Client: How does an antibody grip a surface where acidic and basic side chains sit among exposed aromatic rings? That is the problem at this site on the ribonuclease P protein component from Coriobacteriia.

The target, possibly one domain of the protein: MQTIKSHQDFERVFTQGKRLNHPLIRMVICDCVSEGDPARVAFAAAKRLGNAVVRNRSKRVLREAARSCQLPIEGREIILFATPRTRSASPEEMREALQTLLRRARVAAPSARS

The starting Fv: VH: QVQLQESGPGLVKPSETLSLTCTVSGGSVNKKNVQLGWIRQPPGKGLEWIGSITLSGITEYNPSLKSRVTISVDTSKNQFSLKMNSMTAADTAVYYCARRNFRRSPNSSSGSGQDKDYWGQGTLVTVSS VL: QSALTQPPSVSGAPGQRVAISCTGSSAFLLFDFFVHWYQQLPRTAPKLLIYGNNVRASGVPDRFSGSQSGTSASLVITGLQPEDEADYFCQSNLAFGFQQVFGTGTKVTVL

A model of the two together, with the target as the first chain:
Amino acid sequence: MQTIKSHQDFERVFTQGKRLNHPLIRMVICDCVSEGDPARVAFAAAKRLGNAVVRNRSKRVLREAARSCQLPIEGREIILFATPRTRSASPEEMREALQTLLRRARVAAPSARS
Amino acid sequence: QVQLQESGPGLVKPSETLSLTCTVSGGSVNKKNVQLGWIRQPPGKGLEWIGSITLSGITEYNPSLKSRVTISVDTSKNQFSLKMNSMTAADTAVYYCARRNFRRSPNSSSGSGQDKDYWGQGTLVTVSS
Amino acid sequence: QSALTQPPSVSGAPGQRVAISCTGSSAFLLFDFFVHWYQQLPRTAPKLLIYGNNVRASGVPDRFSGSQSGTSASLVITGLQPEDEADYFCQSNLAFGFQQVFGTGTKVTVL
Repeated sequence: MQTIKSHQDFERVFTQGKRLNHPLIRMVICDCVSEGDPARVAFAAAKRLGNAVVRNRSKRVLREAARSCQLPIEGREIILFATPRTRSASPEEMREALQTLLRRARVAAPSARS
Repeated sequence: QVQLQESGPGLVKPSETLSLTCTVSGGSVNKKNVQLGWIRQPPGKGLEWIGSITLSGITEYNPSLKSRVTISVDTSKNQFSLKMNSMTAADTAVYYCARRNFRRSPNSSSGSGQDKDYWGQGTLVTVSS
Repeated sequence: QSALTQPPSVSGAPGQRVAISCTGSSAFLLFDFFVHWYQQLPRTAPKLLIYGNNVRASGVPDRFSGSQSGTSASLVITGLQPEDEADYFCQSNLAFGFQQVFGTGTKVTVL
């Protein structure tokens, strides 16, 4: 699973992407910059969620959900953000939450025009 | 080469609405991986971000200004605009439009594939009766 | 609202090294502290120097460098030149890049 690793790419996805919210996951999704660019995903947990143990657990839960939904998605770059409820969610709840967000992202269509 | 030019009135009366337009040449406003924005600078003071808009339609505003600011894009004229209601003397400033083109990061810091940043010259807006 | 604090001024002789700090609160550390640096020459628009903490923008001399540690970032100018006399602003984002905040600004004087 390829990941977004640079600060510059992380900021680009933040500023360009469509935002979708769920009580268990927040998601930002955008198209890759150029046709043929590898799809990527990143996992983020804000410091106000807790200490390093809490944040690392939250990221691990997000990674498992991403694997279960076969992320990354071709042509897309995605950031998944933990919520206060992420670390306590079951694998099934997380998978269903992410599936819901992915469905809403496809139904809403990419914002190629505004 | 991308260029930005602000246009609009240099003088606005208190309580009236400021309307500024930024005309973009050498690049489309209707393009992915572009962020368009407005920034102001009161005379002798620092920079204050007003707001930004992206092709995906995401608009963000400075919370202190949000209730009276609107940013919009006119793709047919290759322009984007700022409206700011209820102007006061405290809003006297140089107003800049700006554009950032995002690139996917290279593995090198040599400058290849770097983001590009463009600003207009700025236009002074004075709020006075 | 959260601020990015810079020293009001720094000075150096030609050829010397100057450093400008940019310090934010924990609100800027939601994930990583992403800092951009702008140079504003007198009576001109700001120009991007450094983005993503340490990436030089196109055409920026390598005597400009940026770094970040914890809640603080630094712009360093080595080999200071007369044309470097300008105002310098850091800029970062709150709320995952949605709200932009400029630093308080630093005037660099070349002696």

Consultant: It must cover the rings without leaving buried charges unpaired. A target helix presents Phe10 and Phe14 alongside Glu11 and Arg12, while the strands carry Arg19, Arg26 and Phe81. Structures and binding outcomes here are computed estimates, not measurements. Binder residues are marked VH or VL, and numbering is sequential along each chain.

Client: With the starting design as the reference, how does VH F102W + VL L30Y fare?

Consultant: It ranks lower. In the reference, VH Phe102 in CDR-H3 lies against target Arg12, Thr15 and Gln16, while VL Leu30 in CDR-L1 grazes target Ala45, Ala46 and Lys47. Both substitutions add bulk, so crowding is plausible, but the mutant cannot be placed reliably enough to tell.

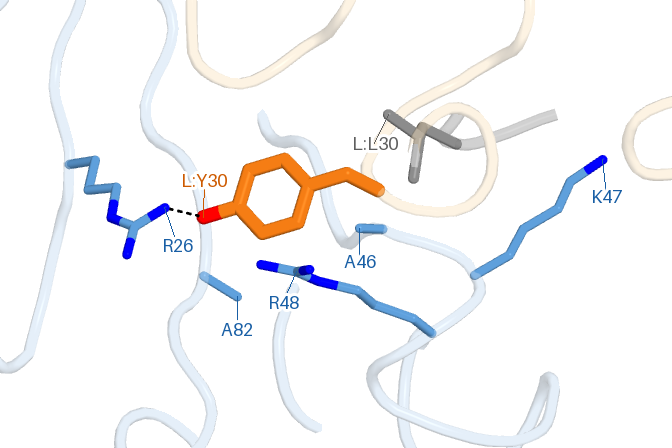
VL L30Y near target Ala46, Lys47 and Arg48, with the old side chain gray, the new one orange and target residues blue. In every panel, a dashed line is a polar contact in that particular model; the text goes by what most predictions agree on, which may be fewer bonds.

Client: What about VH L55Q + VH D115N + VL N93D?

Consultant: The calculation disfavors it. Neither VH position has a steady contact in the reference, and VL Asn93 only brushes target Glu11. An aspartate there might repel that acid, though there is no dependable model of the new complex.

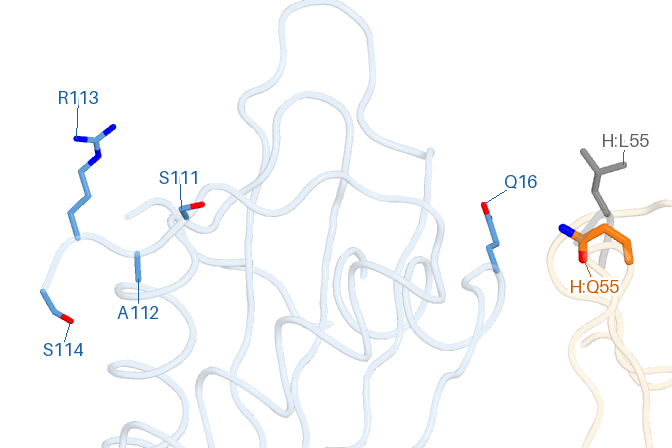
VH L55Q, shown with target Gln16, Arg113 and Ser114.

Client: And VL L30P + VL G52D + VL V55W?

Consultant: That is predicted to diminish binding. The original residues skim the target around Ala46, His7 and Gln8, respectively. Proline restricts the backbone, aspartate adds charge and tryptophan needs room, but the mutant's placement is too uncertain to single out a cause.

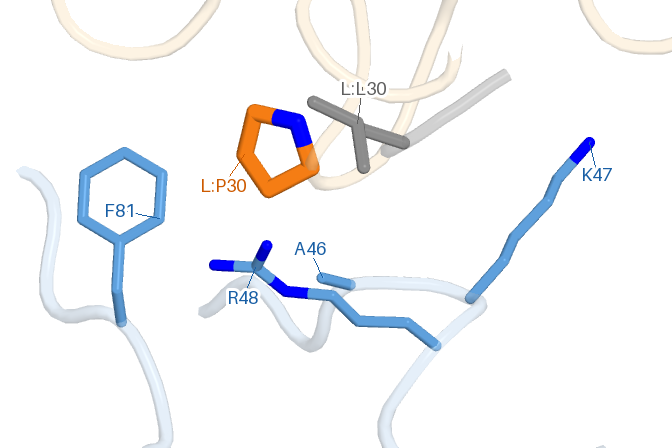
VL L30P beside target Ala46, Lys47, Arg48 and Phe81.

Client: What happens with VH K32R + VH T54R?

Consultant: It ranks lower, so the starting design remains the reference. There, VH Lys32 forms a salt bridge with target Asp31, and VH Thr54 lightly touches target Thr15 and Gln16. A long, charged arginine may fit poorly in place of that threonine, although the new contacts are unresolved.

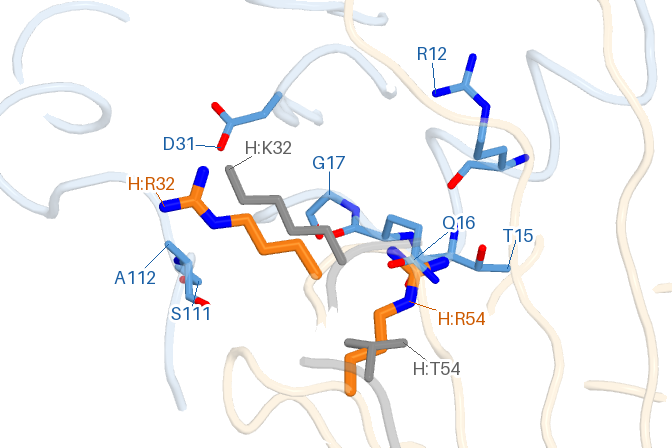
VH K32R + VH T54R laid onto the reference pose, near target Thr15, Gln16 and Asp31.

Client: How about VL D32R + VL F98D?

Consultant: This mutant ranks higher and becomes the reference. VL Asp32 hardly reaches target His7, whereas arginine hydrogen-bonds to it and rests against target Phe10. In CDR-L3, VL Phe98 contacts target Phe14 and Arg19; aspartate keeps only Arg19, whose charge it complements, though no salt bridge appears.

Elsewhere, VL Phe96 gains a backbone hydrogen bond to target Arg19 and VH Ile58 meets target Lys18, while packing on target Thr15 is lost. Either substitution could account for the gain.

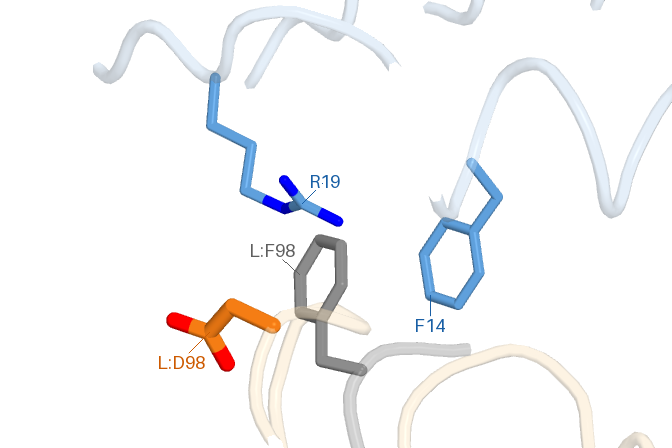
VL F98D with target Phe14 and Arg19.

Client: From there, what does VH Q35L + VH P106R + VL F96D do?

Consultant: It ranks far lower. The two VH positions have little or no contact in the reference, but VL Phe96 nestles among target Arg19, Arg26, Val28 and Phe81. Aspartate might suit the arginines, yet cannot replace a ring's nonpolar surface. That is a likely cost, though no trustworthy pose emerges to confirm it.

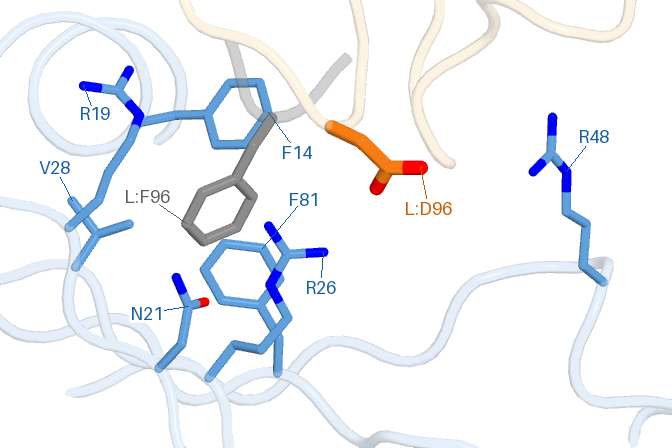
VL F96D laid onto the reference pose, among target Arg19, Arg26, Val28 and Phe81.

Client: What of VH T54I + VL F31Y + VL G52V?

Consultant: The calculation strongly favors it, and all three are carried forward. VL Tyr31 keeps the phenylalanine's contacts with target Ala46 and Phe81, trades Phe14 for Ala44, and hydrogen-bonds to target Arg26, presumably through its hydroxyl. VL Gly52 scarcely meets target Glu11, whereas valine fits against His7, Gln8 and Glu11, apparently filling a gap beside the helix. VH Ile54 lies against target Gln16, as threonine does. The credit cannot be divided among them.

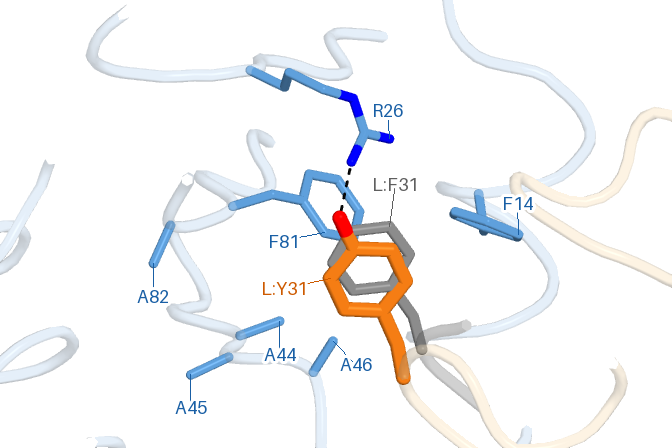
VL F31Y among target Phe14, Arg26, Ala44, Ala46 and Phe81.

Client: And VH K32N + VH S109H + VH Q114N?

Consultant: That is predicted to diminish binding greatly. The shorter, neutral VH Asn32 loses lysine's salt bridge to target Asp31. The other two positions give up faint contacts with target Asp37 and Gln8. Backbone hydrogen bonds from VH Arg103 and VH Gly113 to target Gln8 also disappear, suggesting that CDR-H3 sits less well.

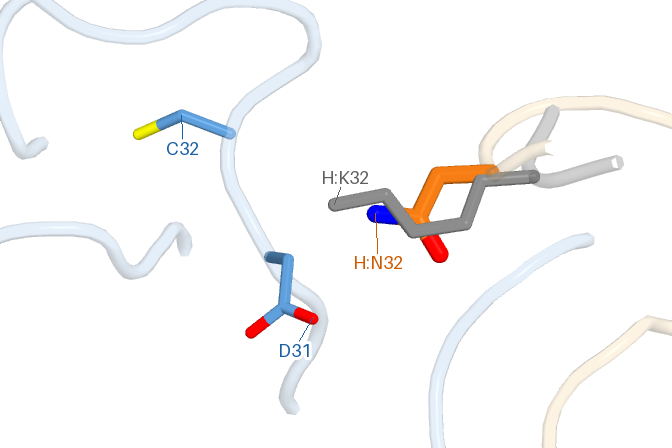
VH K32N beside target Asp31 and Cys32.

Client: How does VH F102I + VH S105F + VL L30F compare?

Consultant: It is strongly disfavored. In the reference, VH Ser105 hydrogen-bonds to target Ser6 and Asp9, which a phenylalanine side chain cannot do. VH Phe102 covers target Arg12, Thr15 and Gln16, and VL Leu30 contacts target Ala46 and Arg48 while bonding backbone to backbone with Lys47. Any of these could suffer, but the mutant's arrangement is uncertain.

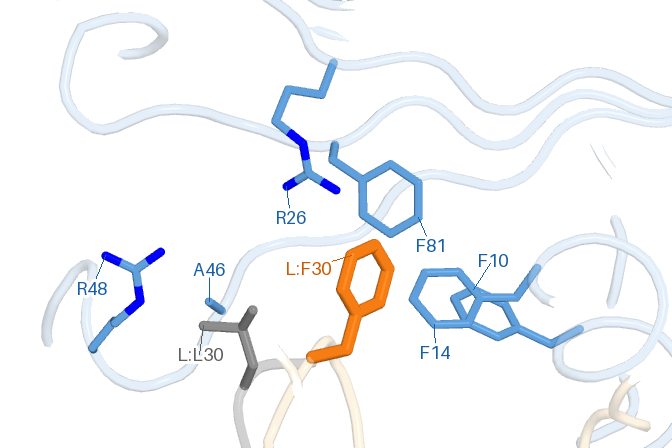
VL L30F laid onto the reference pose, near target Ala46, Arg48 and Phe81.

Client: What about VL F34I + VL A95I?

Consultant: The pair ranks lower. VL Phe34 spans target His7, Phe10 and Glu11, while isoleucine reaches only His7. VL Ile95 adds a contact with target Arg48 that alanine lacks, but this and other gains seem not to repay the lost coverage of the helix.

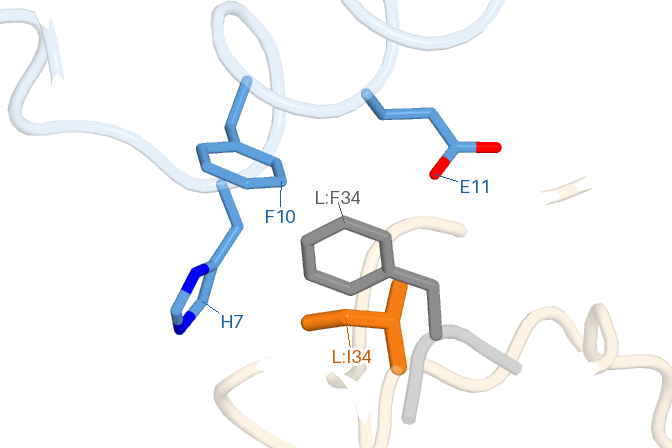
VL F34I with target His7, Phe10 and Glu11.

Client: And VH F102Y + VL L30D + VL V55I?

Consultant: This is predicted to boost binding, and it becomes the reference. VL Asp30 gives up leucine's contacts with target Ala46 and Lys47 but stays against Arg48, now forming a salt bridge. VL Ile55 reaches target Gln8, where valine has no steady contact. VH Tyr102 preserves the ring's packing on target Arg12, Thr15 and Gln16. The new charge pair is an attractive explanation, but no mutant isolates it.

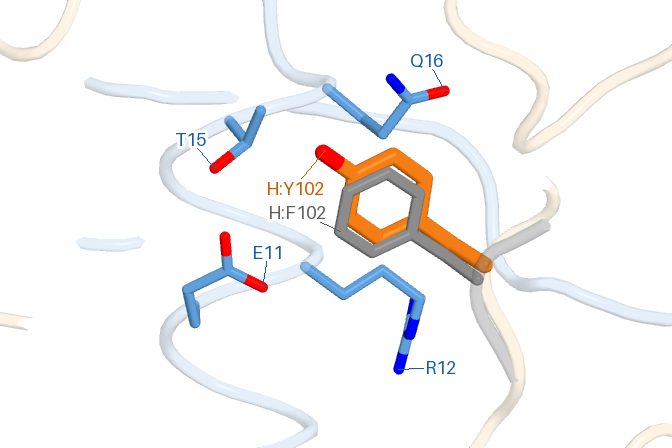
VH F102Y beside target Glu11, Arg12, Thr15 and Gln16.

Client: What does VH S28P + VL F96E do?

Consultant: It is disfavored by the calculation. VH position 28 has no steady contact either way. VL Phe96 touches target Phe14, Arg19, Asn21, Arg26, Val28 and Phe81, and glutamate holds none of them. The binder also shifts, gaining contacts through VH Asn33 but losing some between CDR-H3 and target Gln8, Asp9 and Asp37. Removing the ring is the likelier cause.

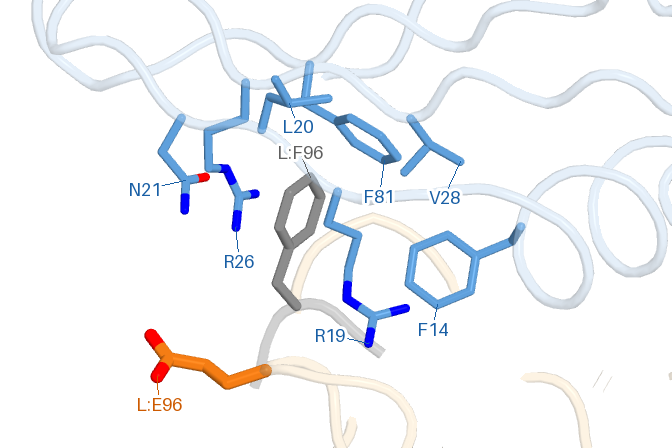
VL F96E with target Phe14, Arg19, Asn21, Arg26, Val28 and Phe81.

Client: How about VH N33S + VL Y51F + VL G97R?

Consultant: This mutant ranks far lower. VL Gly97 makes a backbone hydrogen bond to target Arg19; arginine loses it, merely brushes target Phe14, and brings positive charge toward a basic patch. VH Ser33 trades packing on target Val33 for a backbone hydrogen bond to Gln16, and framework residue VL Phe51 keeps tyrosine's contact with target Gln8. The salt bridge from VH Arg100 to target Glu11 also breaks, which may add to the cost.

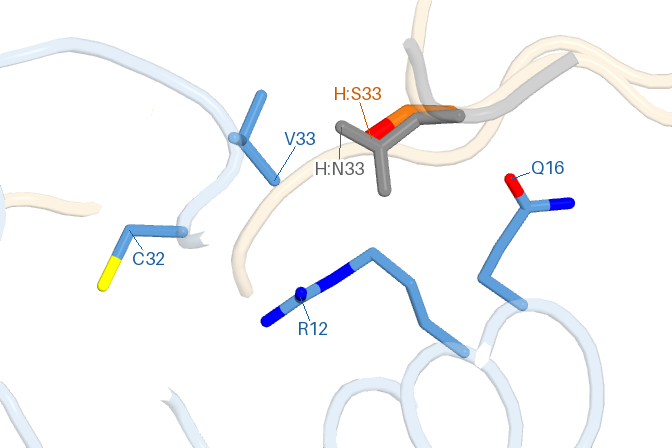
VH N33S near target Arg12, Gln16, Cys32 and Val33.

Client: And VH K32R + VL Q100R?

Consultant: It ranks about level, so the reference stays. VH Lys32 rests against target Asp31, whereas arginine bonds to the backbone of target Cys32 and pairs with Glu35. VL position 100 goes from no steady contact to grazing target Thr15. Lost backbone hydrogen bonds to target Gln16 and Ser34 may offset these gains. The result also hints that VH T54R is the greater liability in VH K32R + VH T54R, although the backgrounds differ.

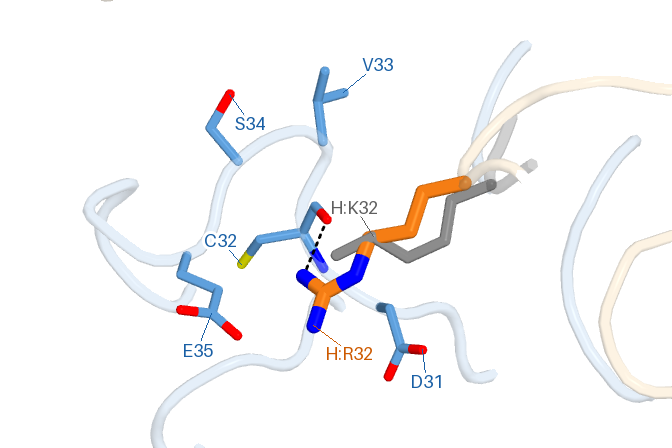
VH K32R along target Asp31, Cys32, Val33, Ser34 and Glu35.

Client: What happens with VL Y31E + VL R32Q + VL F96P?

Consultant: Binding is predicted to diminish. VL Glu31 finds a salt bridge with target Lys59 but abandons tyrosine's contacts with Phe14, Arg26 and Phe81. VL Pro96 retains none of the ring's contacts, while VL Gln32, like arginine, lies against target Phe10. VL Asp30 also parts from target Arg48. New polar contacts apparently cannot make up for these losses.

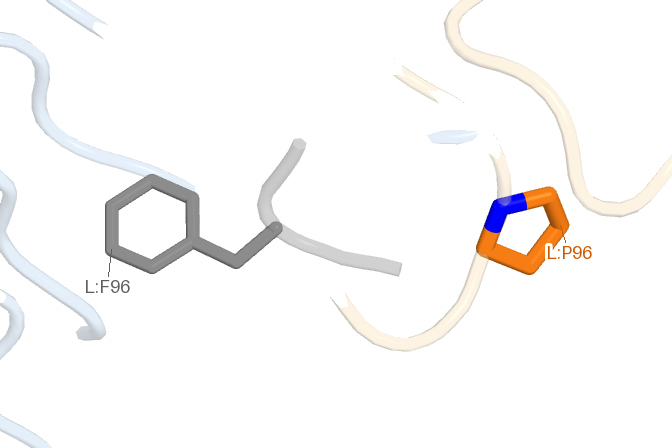
VL F96P, with the old binder laid onto the new pose and no target residue close enough to draw.

Client: Which design is best overall?

Consultant: The one carrying VH T54I + VH F102Y + VL L30D + VL F31Y + VL D32R + VL G52V + VL V55I + VL F98D. It ranks far higher than the start, and its interface is predicted with confidence.

Its sequence: VH: QVQLQESGPGLVKPSETLSLTCTVSGGSVNKKNVQLGWIRQPPGKGLEWIGSIILSGITEYNPSLKSRVTISVDTSKNQFSLKMNSMTAADTAVYYCARRNYRRSPNSSSGSGQDKDYWGQGTLVTVSS VL: QSALTQPPSVSGAPGQRVAISCTGSSAFLDYRFFVHWYQQLPRTAPKLLIYVNNIRASGVPDRFSGSQSGTSASLVITGLQPEDEADYFCQSNLAFGDQQVFGTGTKVTVL

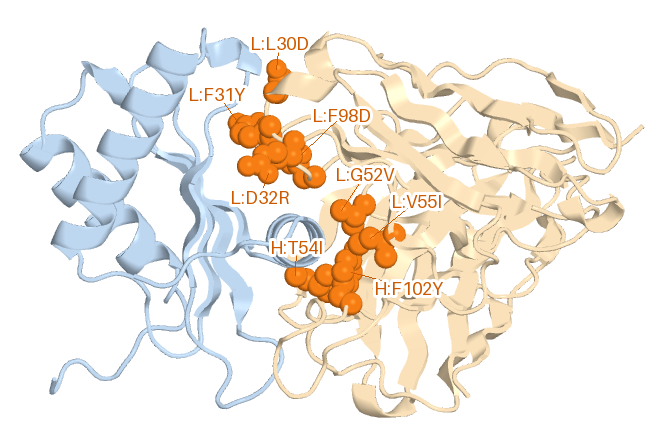
The whole final complex, with the target pale blue, the binder pale orange and side chains that differ from the start as orange spheres.

Client: So what does this target want from a binder?

Consultant: The predictions favor aromatic rings at VL 31 and VL 96 over target Phe14, Arg26 and Phe81, with tyrosine at VL 31 adding a hydrogen bond. Along the target helix, they favor rings at VL 34 and VH 102, arginine at VL 32, and branched nonpolar side chains at VL 52, VL 55 and VH 54.

Complementary charges surround that packing: VL Asp30 meets target Arg48, VH Glu60 and VL Asp98 face target Arg19, and VH Lys32, Arg100 and Arg104 face target Asp31, Glu11 and Asp37, respectively.

The predictions disfavor mutants that strip away those rings, even for acids near target arginines, or that enlarge VL Gly97 or VH Ser105, small residues that make hydrogen bonds. Because the substitutions come in groups, each preference at a single position remains an inference.